# Side-chain changes in a minibinder against a DUF642 protein

The target, a DUF642 domain-containing protein from a Gammaproteobacteria bacterium: MITLPRWTQLMTAAAALMLNGSASAFVINGDFETTSHVLGEHNGIYLDQMNNGQWDVYDNVPGWYTSSGAGIEIQRNTVVTAHSTSRYVELDSHQSNSNSSMSQDLTLNAGHEYELQFWYRPRTSTPNDNGIFVYIDETSGSLLSNMVYSVNEQADSNTEWEMFTTVFTAAANNLTLSFSAFGLENSLGGFIDDISLSDVTSSDVPVPAPLLLMLAGALLARRRMAISD

The starting binder, 77 residues long: MATKAEVRAALEEFFNLSGEILERLEDDPEAARKFREILNSKFTVEEIIDFLDRYEDLFDDEAREAAERLREAIENA

## The site

The binder's first helix lies across a target sheet that carries Phe133, Tyr135, Asp137 and Phe182. The end of its second helix, the following loop and a short strand run alongside target residues Met147 to Asn152. All structures and outcomes here come from computation, and none has been measured in an assay.

## Helix 1 and the surrounding contacts

The first candidate, F15H, replaces a binder phenylalanine that rests against target Phe133 and Phe182. With this change in place, the target is predicted to be engaged less well than by the running best, here the starting design. No reliable pose emerges. Histidine is smaller and more polar, and probably suits this aromatic patch less.

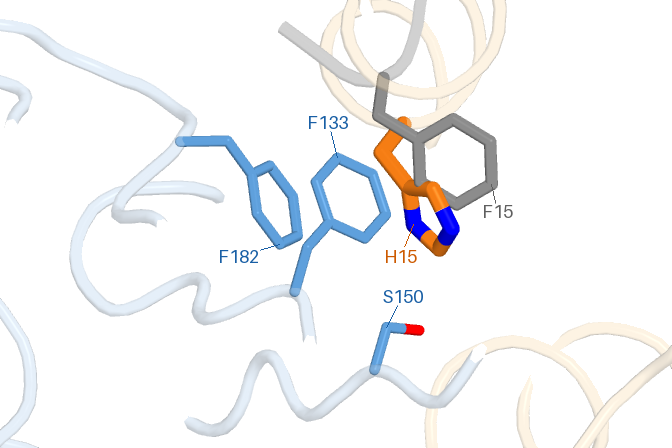
F15H near target Phe133 and Phe182, with the old side chain in gray, the new one in orange and target residues in blue. In every panel, a dashed line is a polar contact in that particular model; only those that persist from model to model count as bonds in the text.

K4E alters binder Lys4, which lies against target Asp137 and hydrogen-bonds to the Glu138 backbone. Predicted binding worsens greatly, and the complex cannot be placed with confidence. A carboxylate here would plausibly be repelled by the acidic target residues, and it cannot donate a hydrogen bond to a backbone carbonyl.

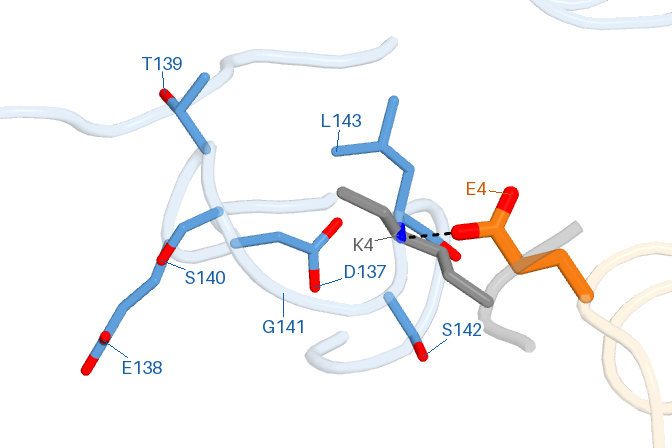
K4E beside the target stretch from Asp137 to Leu143.

K4R/R8E/L39Y changes Lys4 again, along with binder Arg8, which packs on target Tyr135 and forms a salt bridge with Asp137, and binder Leu39, whose backbone bonds to target Ser150. One would expect this candidate to bind much more weakly than the running best. Its pose is uncertain. Charge reversal next to Asp137 is a reasonable suspect, but the three changes cannot be separated.

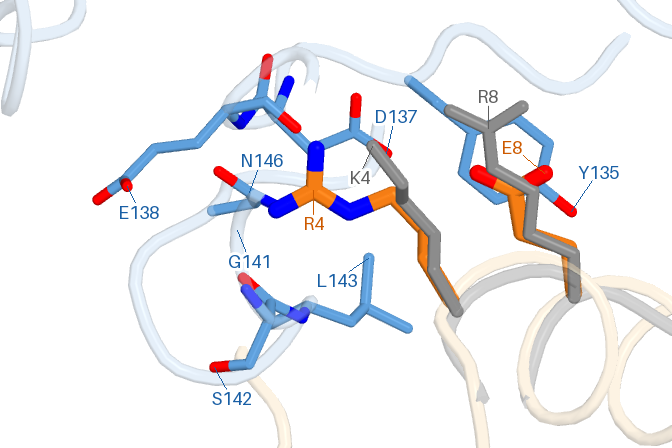
K4R and R8E, laid onto the earlier pose, near target Tyr135, Asp137 and Glu138.

L11R/N40Y/K42Q affects three other binder residues. Leu11 touches target Tyr135, Asn40 bonds to the Asn152 backbone, and Lys42 lies on Met147 and Tyr149 while bonding to the Val167 backbone. Relative to the running best, computed binding deteriorates sharply, leaving no dependable pose. Burying a charge at position 11 could be costly, although either accompanying change may contribute.

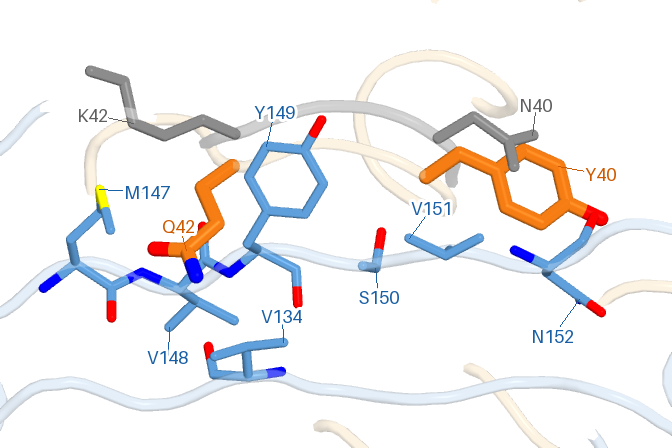
N40Y and K42Q, laid onto the earlier pose, along target Met147 to Asn152.

L39E alone replaces the binder leucine whose backbone bonds to target Ser150. It yields a binder predicted to grip about as firmly as the running best. Glu39 keeps that bond and adds one to target Asn152, which perhaps only repays the cost of shedding water. The starting design remains the running best.

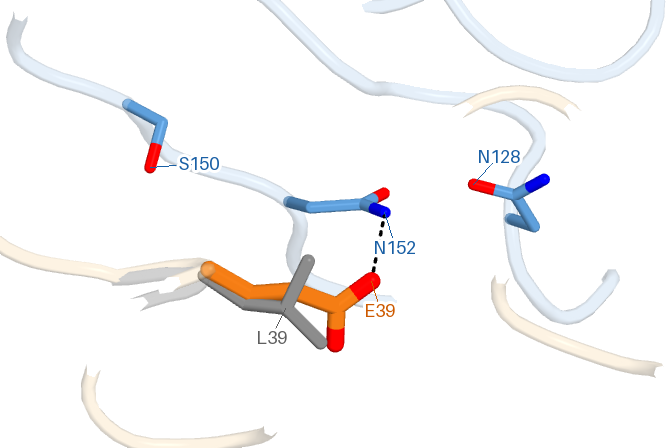
L39E with target Asn128, Ser150 and Asn152.

## The outer edge of helix 1

E12R replaces a binder glutamate that packs on target Phe133 and hydrogen-bonds to Tyr135 and Ser180. The change likely favors complex formation, and it is carried forward. Arg12 bonds to target Ser68, Ser101, Ser180 and the Ala181 backbone, and packs on Asn99 and Phe182. Elsewhere, binder Leu39 meets target Phe182, while binder Phe43 leaves target Phe133. The benefit may come from reaching Ala181 and Phe182, or from removing a negative charge from the aromatic patch.

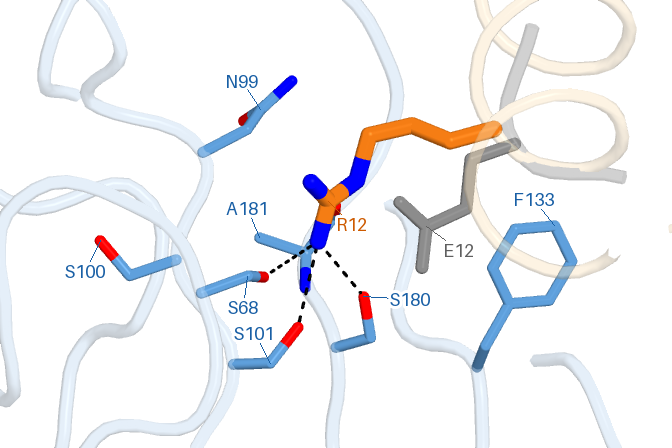
E12R among target Ser68, Ser101, Phe133, Ser180 and Ala181.

R12Q exchanges that arginine, with its serine bonds and other contacts, for a shorter, neutral residue. The modelled candidate engages the target about as well as the running best, which keeps Arg12. Gln12 retains only the Ala181 bond and the Phe182 packing, and binder Thr44 gains contact with target Met147. Neither the positive charge nor the serine bonds therefore seem essential.

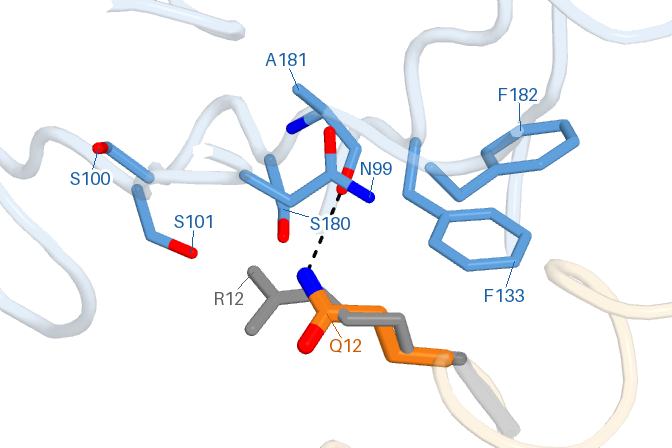
R12Q near target Ser180, Ala181 and Phe182.

## The start of helix 1

R8L replaces binder Arg8, which now packs on target Tyr135 and Leu144 and pairs with Asp137. Binding is predicted to worsen. Leu8 touches only Tyr135. Binder Leu11 loses its own Tyr135 contact, and binder Arg12 lets go of target Ala181 and Phe182. The salt bridge probably helps seat the helix in a way that hydrophobic packing alone cannot.

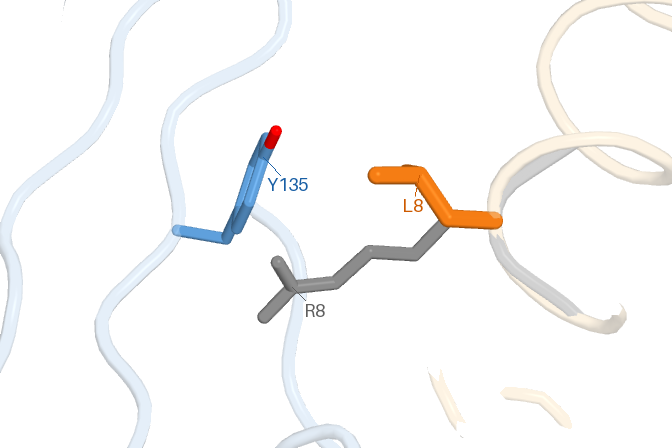
R8L beside target Tyr135, with the old binder laid onto the new pose.

K4G removes the side chain of binder Lys4. In the running best, this residue pairs with target Asp137, packs along Ser142 to Leu144, and bonds to the backbones of Glu138, Gly141 and Ser142. One would expect the candidate to bind more weakly. Gly4 keeps just a backbone bond to Gly141, and binder Leu11 and Arg12 also lose contacts. Taken with K4E, this suggests that lysine's reach and amino group help anchor the helix to the target loop.

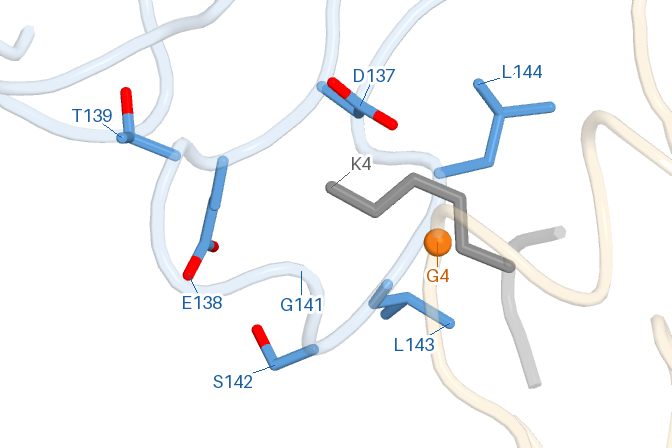
K4G with target Asp137, Glu138 and Gly141 to Leu144.

## The binder strand and the aromatic patch

F43I changes a binder strand residue that packs on target Val148 and pairs with it backbone to backbone. Relative to the running best, predicted binding declines. Ile43 retains both interactions, so the contacts do not explain the result. The larger, flat ring may simply fill the space better.

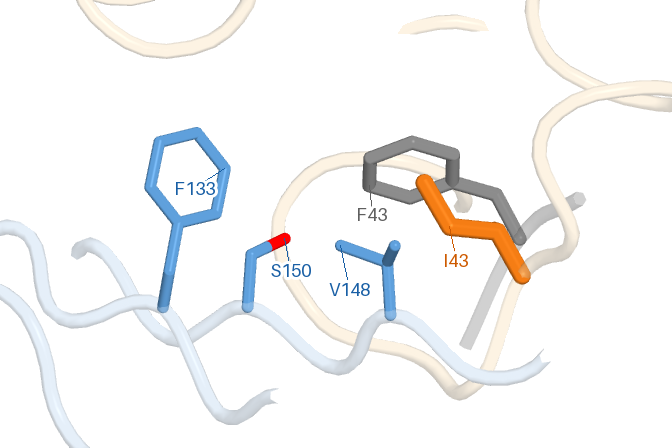
F43I near target Phe133, Val148 and Ser150.

F15E returns to the binder ring that sits on target Phe133 and Phe182. It yields a binder predicted to grip far less firmly than the running best, and no trustworthy pose is found. Both polar replacements at this position thus fare poorly, the charged one especially, as would be expected of a site that excludes water.

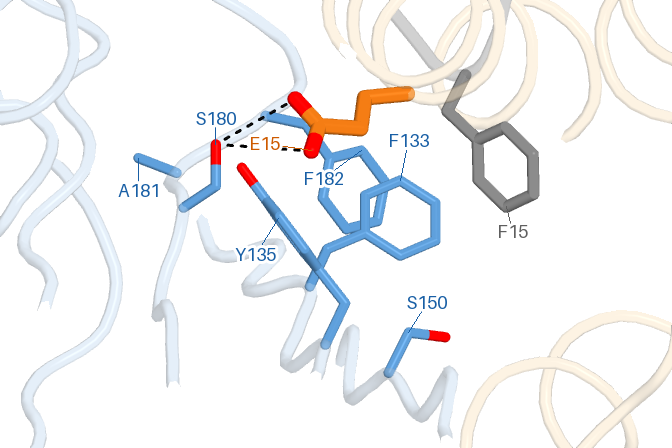
F15E near target Phe133, Tyr135 and Phe182.

K4Y/R8P/K42L replaces both binder residues that pair with target Asp137, as well as binder Lys42, which lies on target Met147 and Tyr149 and bonds to the Val167 backbone. The combination likely disfavors complex formation strongly, and its pose is unresolved. Both positive charges near Asp137 disappear and proline may distort the helix, but no single change can be blamed.

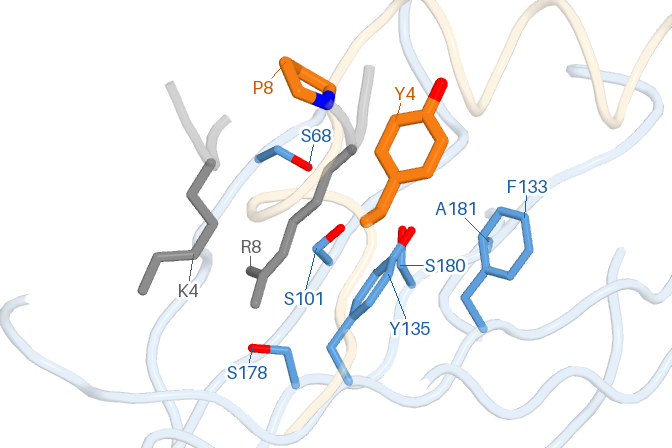
K4Y and R8P, laid onto the earlier pose, with target Phe133, Tyr135, Ser178 and Ser180.

## The loop and its flanking helices

S41G removes the side chain from a binder loop residue whose backbone pairs with that of target Ser150. With this change in place, the target is predicted to be engaged far better, and the candidate becomes the running best. Gly41 keeps the pairing and also bonds through its backbone to the Ser150 side chain. Binder Phe43 regains target Phe133, binder Asn16 bonds to target Glu185, and binder Arg12 bonds to the target Asn99 backbone, while binder Lys42 releases target Val167. Glycine's small size and conformational freedom probably let the loop settle more closely against the target strand.

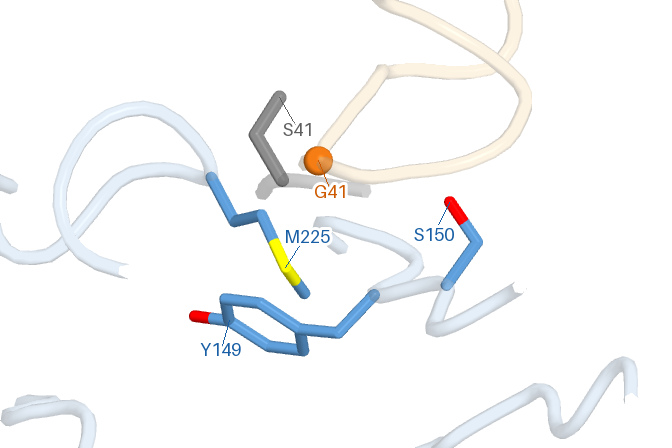
S41G beside target Tyr149 and Ser150.

E46D shortens a side chain in binder helix 3 that makes no lasting contact with the target. Computed binding holds, and the change is not retained. Asp46 likewise has no steady partner, consistent with a neutral exchange of one acid for another outside the interface.

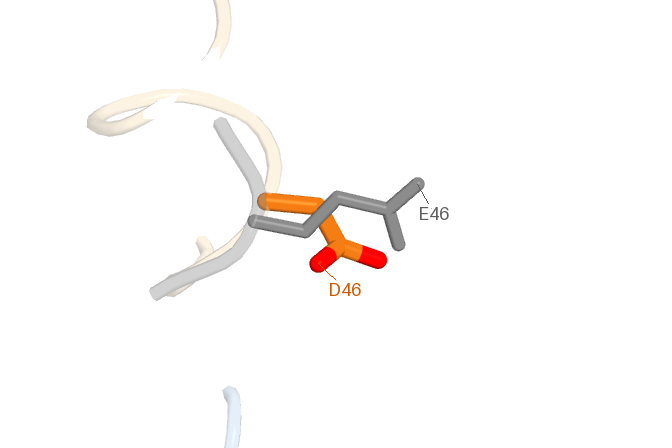
E46D, with no target residue close enough to be drawn.

I38F/V45F/I48V changes binder Ile38, whose backbone bonds to target Ser150, binder Val45, which packs on target Leu144, and binder Ile48, which has no steady target contact. One would expect this candidate to bind more tightly, and all three changes are carried forward. Phe38 keeps the backbone bond, and Val48 still has no regular partner. Phe45 spreads over target Leu144, Asn146 and Val148, and its backbone bonds to Asn146.

Binder Lys4, Asn40 and Thr44 gain packing on target Leu144, Val151 and Asn146, respectively, although Lys4 loses its salt bridge to Asp137. The broader coverage by Phe45 is a plausible source of the gain, but no candidate tests that change alone.

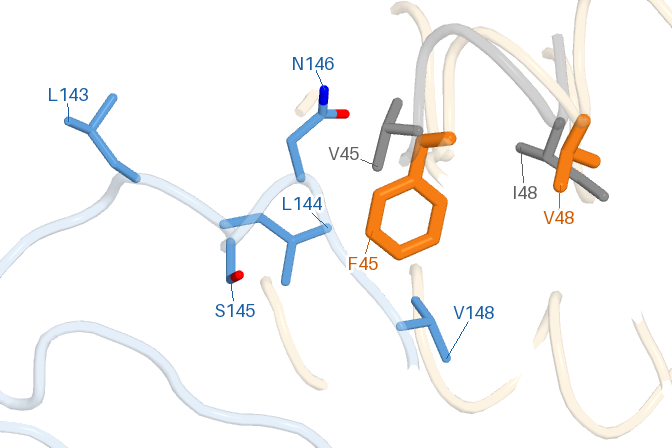
V45F and I48V near target Leu143 to Asn146 and Val148.

F38Y adds a hydroxyl to binder Phe38, whose only target contact is its backbone bond to Ser150. Relative to the running best, predicted binding is essentially unchanged, and Phe38 stays. Tyr38 makes the same bond, presumably because the side chain plays no direct part. Other contacts shift without net effect: binder Lys4 regains its salt bridge to target Asp137, for example, while binder Asn16 loses its bond to target Glu185.

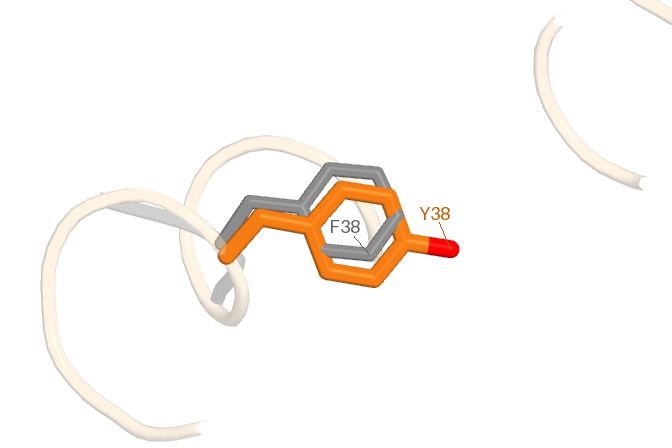
F38Y, with no target residue near enough to be shown.

## What the target asks of a binder

The best design overall carries E12R/I38F/S41G/V45F/I48V. It is predicted to bind far better than the starting design, with a confidently modelled interface.

Its sequence: MATKAEVRAALREFFNLSGEILERLEDDPEAARKFREFLNGKFTFEEVIDFLDRYEDLFDDEAREAAERLREAIENA

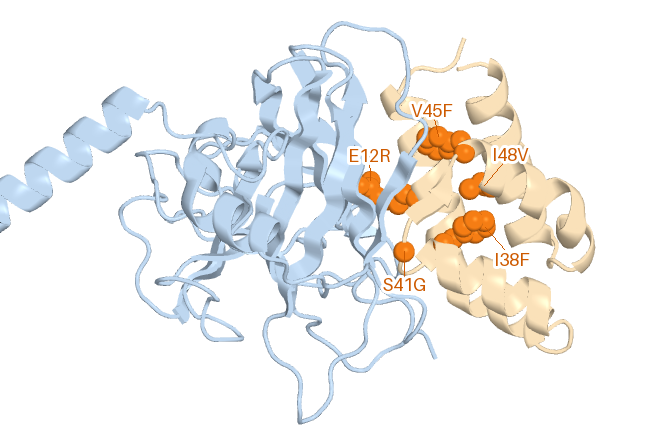
The whole final complex, with the target in pale blue, the binder in pale orange and the side chains that differ from the start as orange spheres.

Along binder helix 1, the predictions favor lysine at position 4 and arginine at position 8, facing target Asp137 and its neighboring loop. They favor phenylalanine at position 15, against target Phe133 and Phe182, with Leu11 packing nearby on Phe133 and Tyr135. At position 12, arginine is preferred to glutamate and glutamine does about as well as arginine, both reaching target Ala181 and Phe182.

Along the target strand, the predictions favor close backbone pairing, with glycine at binder position 41 against Ser150 and phenylalanine at 43 against Val148. Phenylalanine at 45 covers target Leu144 and Val148, though its support comes only from a combined change. Binder positions 38, 39 and 46 tolerate the single changes tried.

The predictions argue against an acid or glycine at binder position 4, loss of the arginine at 8, a polar or charged residue at 15, and isoleucine in place of the ring at 43. Extra hydrogen bonds do not by themselves ensure a predicted gain.